The target is a BrnT family toxin from Actinomycetes, possibly a single domain of the full protein.

Target sequence: MTWTEESEDHIARHGVTPEEVQEALYTRPRWITPGRGETTLVFAMTDAGRYLLVVIAPAHDGGAYVVTARDLNDSERRTFRRKGR

The binder is an antibody Fv, with VH and VL each numbered sequentially.

Starting design: VH: QVQLVQSGAEVKKPGSSVKVSCKASGYSLLISVISWVRQAPGQGLEWIGGIFVLLGKTNYNAKFQGRVTITVDKSTTTAYMELSSLRSEDTAVYFCARNLAWAGTDDDVVWGQGTTVTVSS VL: DIQMTQSPSSLSASVGDRVTITCKASQSIIPTVAWYQQKPGKAPKFLIYAEDSRASGVPDRFSGSGSGTDFTLTISSLQPEDFATYFCLQTLLYPETFGQGTKLEIK

Here is the predicted structure of the unmutated complex.
């Protein structure tokens, strides 16, 4: 995963660490759906049970940038439980 | 904490162009989507288009395709919307808005104050 | 394109009333439904994001809910400052689309 200083600063505003993002992206269950403008929305959970939305975008090198991440709200958690299990 | 300040009101003749600026302060625009929205007098909000600054990717409402250009100057943190071939129907208040990430998050959505564009002969 | 059909188009209410405004999407919208308040001559103000999360500084009387295609903004006890026009917005897919607005007027 590719990071910018801006992305790291933004996830910190939501109290989210890069480690939590990496756990969420690599841990099942996940629910993945297209976002706007070539982004991908990843609904996932950390090993500690924290529900996150992670937004990724295509990187120049063929990998992915982490654009931002935040906690899911109640509505998003309900949707994740239906679709990600 | 984050502000978007737009350029001043403009009066234009039909057939001309207008370029509205939207300067961000208090943050970088890199991971932002800058959207442009207009509101004709007494009417609702109409999305014109937007730019994902990180990728330089623009998307336009088909209604404006061919007449609108959205750009960002990263060095000045300023977005621009240029609308050409102006008609009286283009009279509206034009807003810029900034979203972080492609899902709305709490205090990450900011609107500019609006720019009145009047097209009259 | 995703269409957002908002109802009612206008509503009269008194201070203290409970008010409900609805927005119907032409297809399922998830985590991108937002609600905005707009007063005359002003830019829209962000109220609710991701269907049911309040933006920073928004009073508890504002709440959002929804499922699938049907979304609701509720104001549990109207205050004088709440008389405004309210819009829903989806940003899941381009073009971004607004509901046509609900004008909330004092009775």
């Amino acid at each position: 995963m590719t990071w910018t200083e801006e992305s790291e600063d933004h996830i910190a505003r939501h109290g989210v660490t890069p480690e939590e993002v990496q756990e969420a992206l690599y841990t099942r269950p996940r629910w993945i759906t297209p976002g706007r403008g070539e982004t991908t929305l990843v609904f996932a959970m950390t090993d500690a049970g924290r529900y996150l939305l992670v937004v990724i975008a295509p990187a120049h090198d063929g990998g992915a940038y982490v654009v931002t991440a935040r906690d899911l709200n109640d509505s998003e958690r309900r949707t994740f439980r239906r679709k990600g299990r | 904490q984050v502000q978007l300040v737009q350029s001043g009101a403009e009066v234009k003749k039909p057939g001309s162009s207008v370029k509205v600026s939207c300067k961000a302060s208090g943050y970088s625009l890199l991971i932002s989507v800058i959207s442009w929205v207009r509101q004709a007098p007494g009417q609702g909000l109409e999305w014109i288009g937007g730019i994902f600054v990180l990728l330089g990717k623009t998307n336009y409402n088909a209604k404006f395709q061919g007449r609108v250009t959205i750009t960002v100057d990263k060095s000045t943190t300023t977005a621009y919307m240029e609308l050409s071939s102006l008609r009286s129907e283009d009279t509206a208040v034009y807003f810029c808005a900034r979203n972080l990430a492609w899902a709305g998050t709490d205090d990450d959505v900011v609107w500019g104050q609006g720019t009145t564009v009047t097209v009259s002969s | 394109d995703i269409q957002m059909t908002q109802s009612p188009s206008s509503l009269s209410a008194s201070v203290g009333d409970r008010v409900t405004i609805t927005c119907k999407a032409s297809q399922s919208i998830i985590p991108t439904v937002a609600w905005y308040q707009q007063k005359p001559g002003k830019a829209p103000k962000f109220l609710i994001y991701a269907e049911d999360s309040r933006a920073s500084g928004v009073p508890d009387r504002f709440s959002g809910s929804g499922s699938g295609t049907d979304f609701t903004l509720t104001i549990s006890s109207l205050q004088p400052e709440d008389f405004a026009t309210y819009f829903c917005l989806q940003t899941l897919l381009y073009p971004e689309t607004f509901g046509q607005g609900t004008k909330l007027e004092i009775k």

The site spans helices bearing Glu6, His10 and Arg13, strands bearing Leu41, Val55, Tyr65 and Val67, and loops bearing Arg36, Glu38 and Asn73. Antibody residues are always marked VH or VL; all others belong to the target. Every structure and outcome here is predicted by computation, and none is measured. Each variant is compared with the baseline, the best design up to that point.

## Variant 1

The first mutation is VH serine 28 to glycine, removing a hydroxyl that hydrogen-bonds to Glu6. The variant scores above the starting design and becomes the baseline. Glycine only grazes Glu6, but VH Leu55 now meets Tyr65 and VH Lys57 lies against Glu38. A more flexible backbone may let the neighbouring loop settle closer.

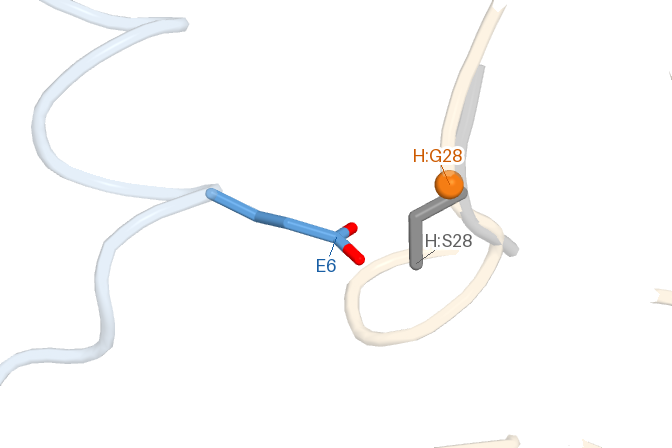
VH serine 28 to glycine beside Glu6, with the old side chain gray, the new residue orange and target residues blue. Here and below, any dashes link polar atoms that lie close in one sampled model; the description keeps to bonds found in a majority of the models.

## Variant 2

VH lysine 57 to valine removes a salt bridge to Glu38, while VL tyrosine 94 to methionine replaces a ring resting on Arg36 and Gly37. The pair scores about level with the baseline and is not kept. Valine contacts Gly37 and Glu38, and methionine finds no steady partner. New contacts from VH Tyr27 to Glu6, Asp9 and His10 may offset the losses.

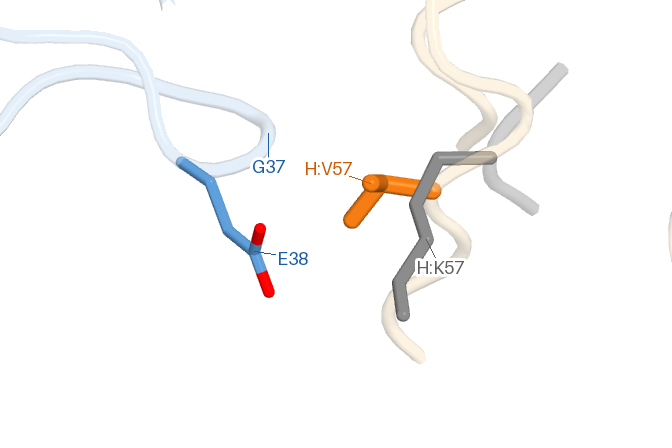
VH lysine 57 to valine, with Gly37 and Glu38.

## Variant 3

VL tyrosine 49 to asparagine accompanies VL serine 53 to asparagine. The framework tyrosine brushes Arg70, and the serine hydrogen-bonds to Asn73. A much weaker binder is expected. No reliable complex emerges, so contacts cannot show which mutation is responsible.

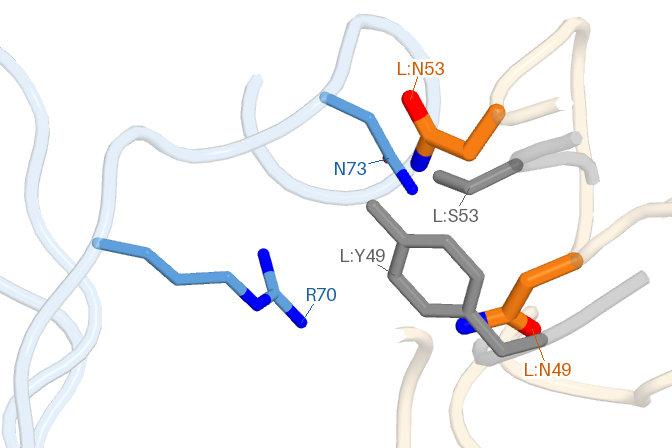
VL tyrosine 49 and VL serine 53, each to asparagine, near Arg70 and Asn73.

## Variant 4

VH glycine 104 to tyrosine and VH aspartate 108 to isoleucine alter residues that lightly touch Arg70 and His10, respectively. The variant scores far below the baseline and has no dependable placement. A ring may not fit where glycine sits, though the lost charge could also matter.

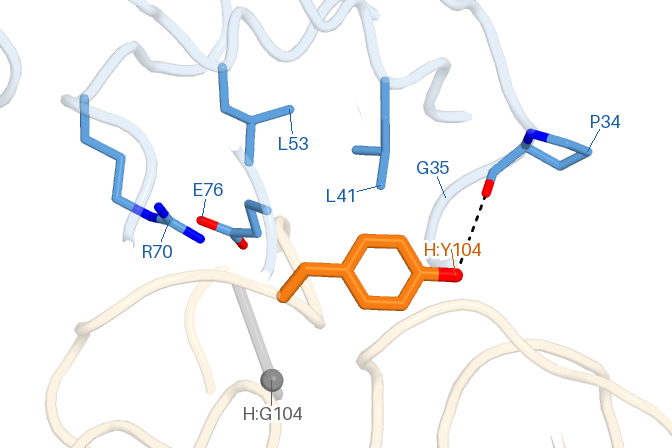
VH glycine 104 to tyrosine, amid Leu41, Leu53 and Arg70.

## Variant 5

VH threonine 105 to tyrosine is paired with VL threonine 91 to glutamine. The first threonine hydrogen-bonds through its backbone to Arg70; the second just reaches Arg36. Predicted binding is far weaker, and the complex is uncertain. Either larger side chain could crowd the interface.

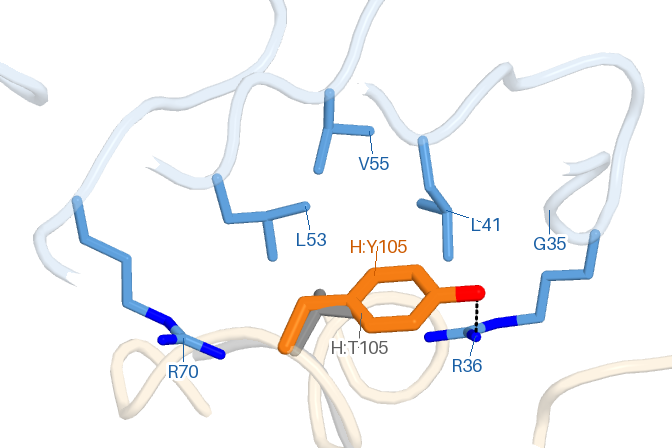
VH threonine 105 to tyrosine, with Arg36, Leu41 and Arg70.

## Variant 6

Next come VH leucine 29 to lysine and VL alanine 50 to lysine. Leucine skims Glu6, and the alanine backbone hydrogen-bonds to Asn73. The result falls far below the baseline, without a trustworthy structure. A long, positive side chain near Arg70 may be unwelcome, or the leucine may support its own loop.

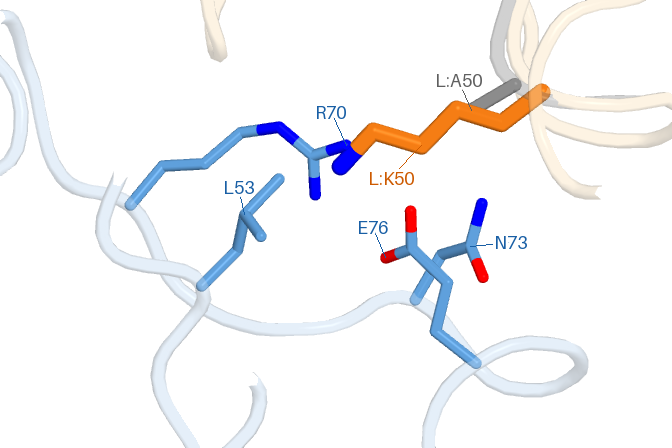
VL alanine 50 to lysine, overlaid on the baseline pose near Arg70, Asn73 and Glu76.

## Variant 7

VH threonine 105 to proline changes only the residue whose backbone bonds to Arg70. This variant is expected to be a much weaker binder, and its position on the target is unresolved. Proline lacks an amide hydrogen and restricts the backbone, so it may disrupt that bond or the loop's shape.

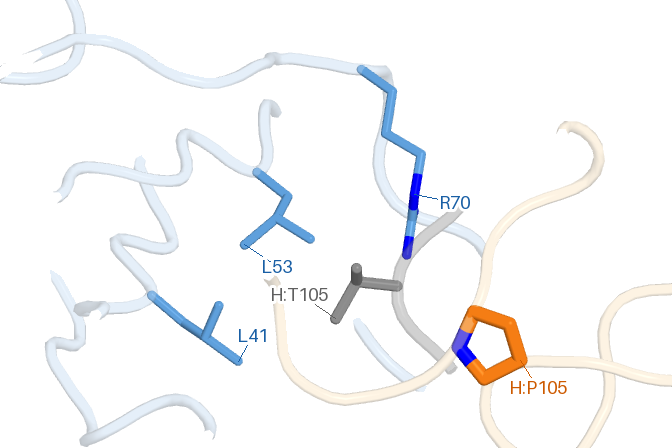
VH threonine 105 to proline, overlaid on the baseline pose near Leu41, Leu53 and Arg70.

## Variant 8

VH leucine 100 to isoleucine is combined with VH alanine 103 to valine. Leucine rests against His10, while alanine scarcely meets Arg36. A stronger binder is expected, and both mutations enter the baseline. Isoleucine keeps His10 and adds Thr68, and valine reaches Leu41. The added packing plausibly outweighs a lost hydrogen bond from VH Asn99 to Arg36, though neither mutation can be credited alone.

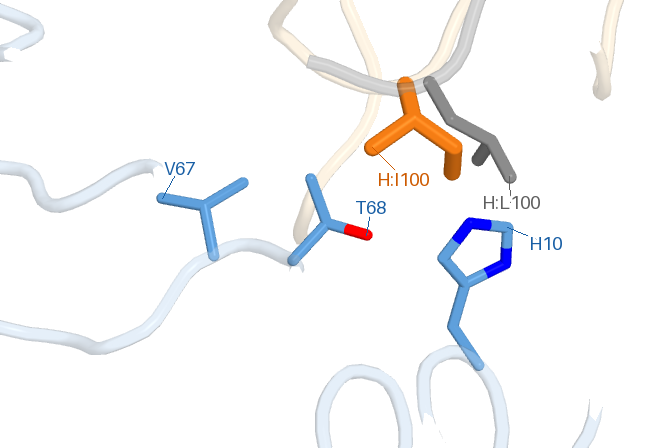
VH leucine 100 to isoleucine, with His10, Val67 and Thr68.

## Variant 9

The mutations are VH aspartate 108 to glutamate and VL glutamate 51 to valine. The aspartate touches His10 and forms a salt bridge with Arg13; VL Glu51 grazes Ser75. Predicted binding is essentially unchanged, so the baseline stands. VH Glu108 holds no steady contact, but valine settles against Ser75, and VL Pro31 against Ser75 and Glu76. Gains and losses may cancel.

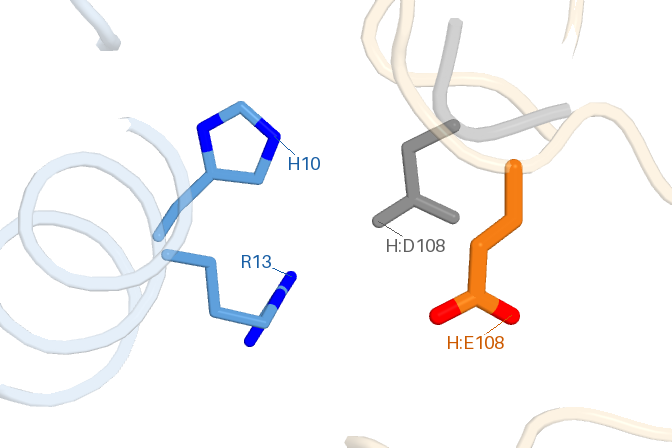
VH aspartate 108 to glutamate, beside His10 and Arg13.

## Variant 10

VH glycine 28 to glutamate and VH leucine 54 to glutamate replace residues that skirt Glu6 and lean on Tyr65, respectively. The variant scores far below the baseline, with no credible docked structure. Repulsion from Glu6 and a charge on a hydrophobic patch are both plausible causes.

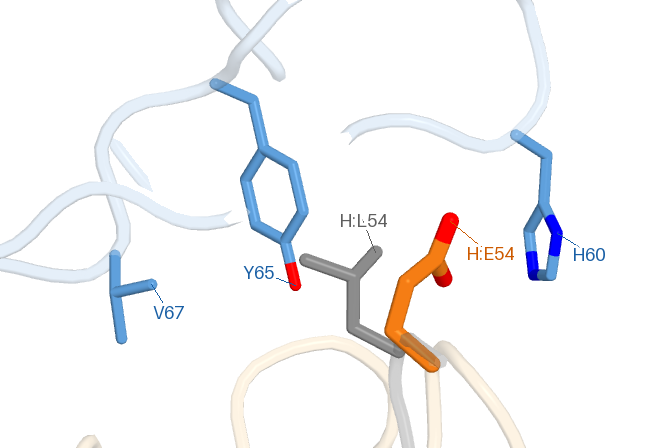
VH leucine 54 to glutamate, with His60, Tyr65 and Val67.

## Variant 11

VH leucine 54 to threonine shortens the side chain against Tyr65, and VL tyrosine 94 to glycine removes the ring against Arg36 and Gly37. Much weaker binding is predicted, with no clear arrangement of the partners. Lost packing at either position could account for it.

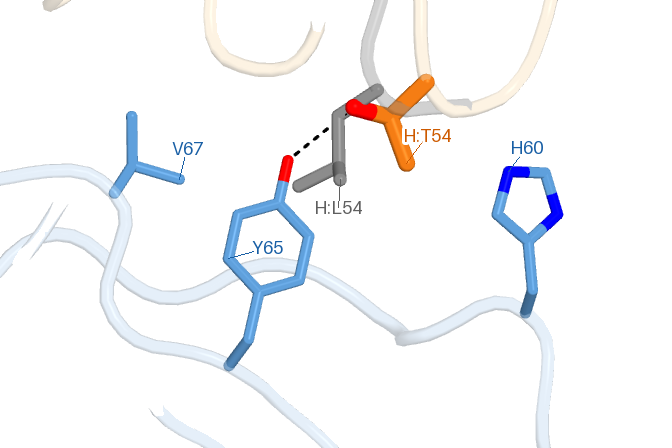
VH leucine 54 to threonine, with His60, Tyr65 and Val67.

## Variant 12

VH valine 103 to proline comes with VL glutamate 51 to alanine. Valine contacts Leu41, and glutamate only brushes Ser75. This variant scores far above the baseline and replaces it.

The new residues make only glancing contacts, proline with Arg36 and alanine with Ser75. Elsewhere, VH Ile31 gains Val67, while Glu38 trades its salt bridge with VH Lys57 for packing with VH Phe52 and a hydrogen bond with VH Asn59. Proline may stabilize a useful loop shape, or removing a negative charge near Glu76 may help; their contributions cannot be separated.

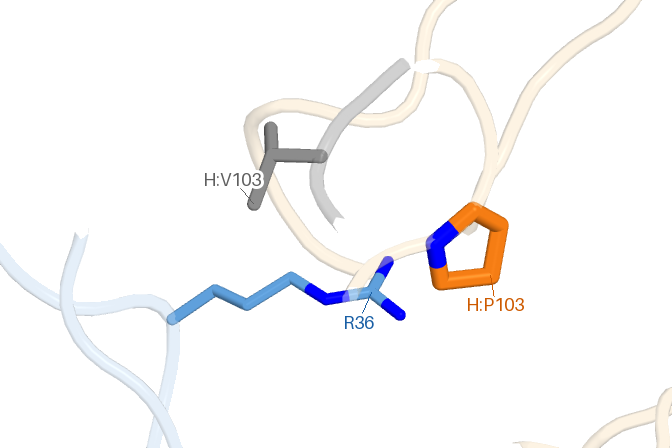
VH valine 103 to proline near Arg36, with the earlier binder overlaid on the new pose.

## Variant 13

VL threonine 91 to glutamate changes a residue whose backbone now hydrogen-bonds to Arg36. It scores far below the baseline. Glutamate does form a salt bridge with Arg36, but VH Phe52, VH Leu55 and VH Asn59 all lose Glu38. The new charge pair may disturb the target loop's fit against VH, at a cost that contacts gained elsewhere do not repay.

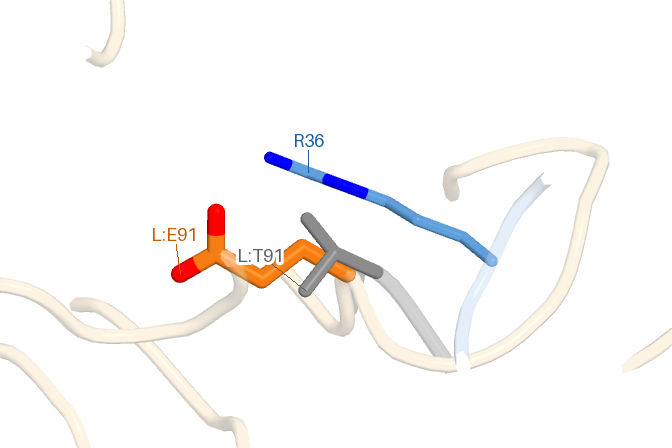
VL threonine 91 to glutamate, beside Arg36.

## Variant 14

VH isoleucine 31 to leucine reshapes a side chain nestled among Glu6, His10 and Val67. The variant is expected to be a weaker binder. Leucine keeps Glu6 and Val67, adding Ser7 and a backbone hydrogen bond to Glu6, but leaves His10. VH Leu30 also loses Thr4, VH Phe52 loses Val67 and VH Asn59 loses Glu38, suggesting that altered branching shifts the surrounding fit.

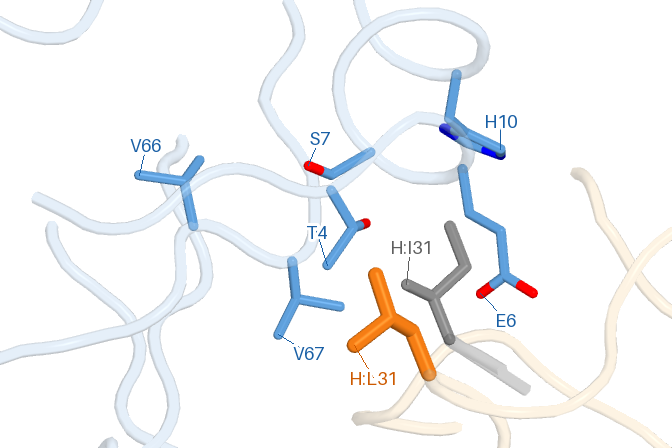
VH isoleucine 31 to leucine, among Glu6, Ser7, His10 and Val67.

## Variant 15

VL alanine 50 to leucine joins VL threonine 91 to glutamate, at positions whose backbones bond to Asn73 and Arg36, respectively. The pair scores far below the baseline and cannot be placed reliably. Because the glutamate alone causes a large drop, leucine's effect remains unknown.

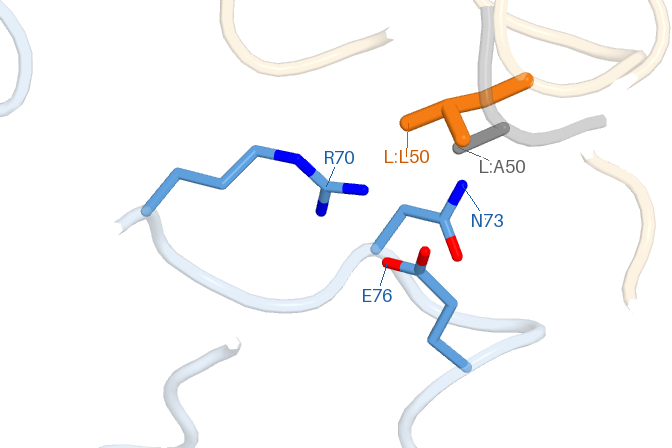
VL alanine 50 to leucine, near Arg70, Asn73 and Glu76.

## Variant 16

VH alanine 101 to leucine enlarges a side chain lying against Val55 and Val67. Expected binding is far weaker, and no convincing complex is obtained. The methyl group probably fills the available space already, leaving no room for leucine despite the hydrophobic surroundings.

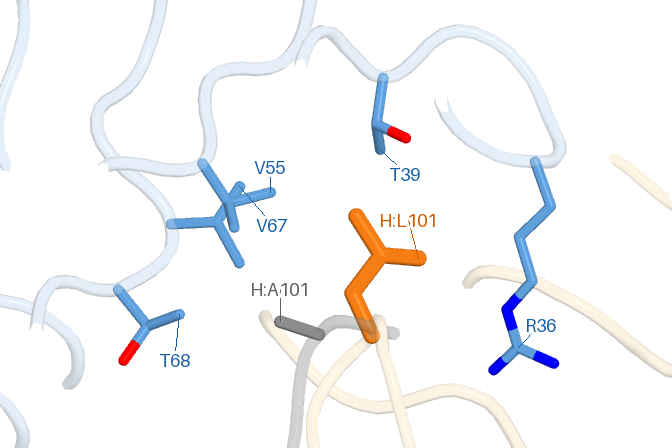
VH alanine 101 to leucine, with Thr39, Val55 and Val67.

## Variant 17

VH aspartate 106 to threonine removes a carboxylate hydrogen-bonded to His10 and His14. The variant scores far below the baseline. Threonine makes no lasting contact, VH Ala101 loses Val67, and VH Phe52 and VH Asn59 lose Glu38. Threonine probably lacks the reach and charge to engage both histidines, and a new bond from VH Asp108 to His10 does not appear to compensate.

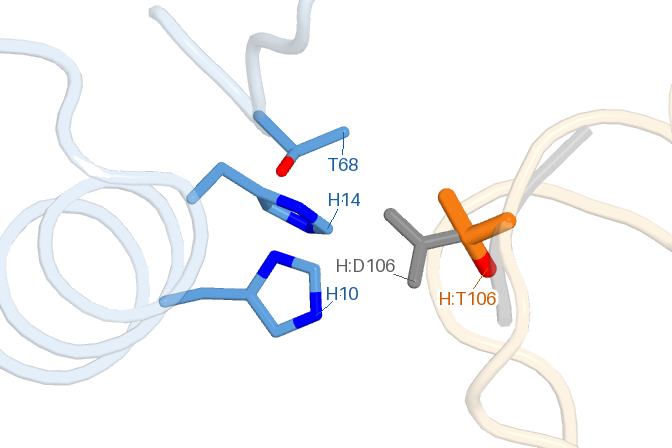
VH aspartate 106 to threonine, with His10, His14 and Thr68.

## What the predictions favor

Variant 12 is the best design and scores far above the start. It carries VH serine 28 to glycine, VH leucine 100 to isoleucine, VH alanine 103 to proline and VL glutamate 51 to alanine.

Final design: VH: QVQLVQSGAEVKKPGSSVKVSCKASGYGLLISVISWVRQAPGQGLEWIGGIFVLLGKTNYNAKFQGRVTITVDKSTTTAYMELSSLRSEDTAVYFCARNIAWPGTDDDVVWGQGTTVTVSS VL: DIQMTQSPSSLSASVGDRVTITCKASQSIIPTVAWYQQKPGKAPKFLIYAADSRASGVPDRFSGSGSGTDFTLTISSLQPEDFATYFCLQTLLYPETFGQGTKLEIK

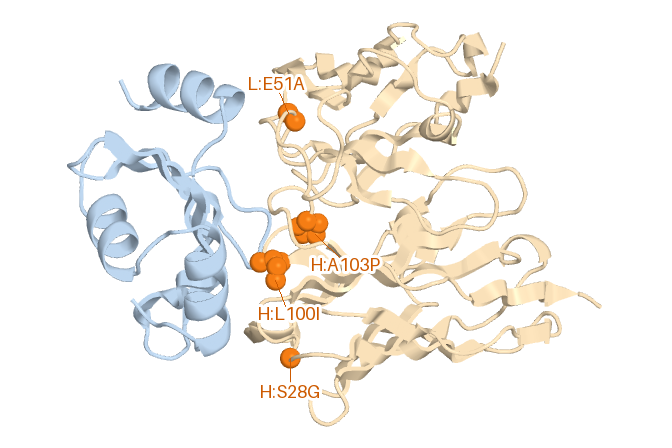
The final complex, with the target pale blue, the binder pale orange and side chains that differ from the start as orange spheres.

The predictions favor closely fitted hydrophobic side chains over the target's strands and adjacent helix. VH Ile31 and VH Ile100 meet His10, small VH Ala101 sits against Val55 and Val67, and VH Leu54 covers Tyr65. The aromatic VH Phe52 and VH Trp102 both contact Thr39.

Polar contacts surround this core. VH Asp106 bridges His10 and His14, the VH Thr105 backbone bonds to Arg70, and VL Ala50, VL Asp52 and VL Ser53 bond to Asn73. Arg36 pairs with VL Glu96, while small, neutral VL Thr91 is preferred to another acid beside it. Glycine is favored at VH 28, as is the combination of VH Pro103 and VL Ala51, although all three make little direct contact.

The predictions argue against added bulk at VH 101, proline at VH 105, leucine at VH 31, loss of the aspartate at VH 106, and a new salt bridge to Arg36 that comes at the expense of the contacts around Glu38.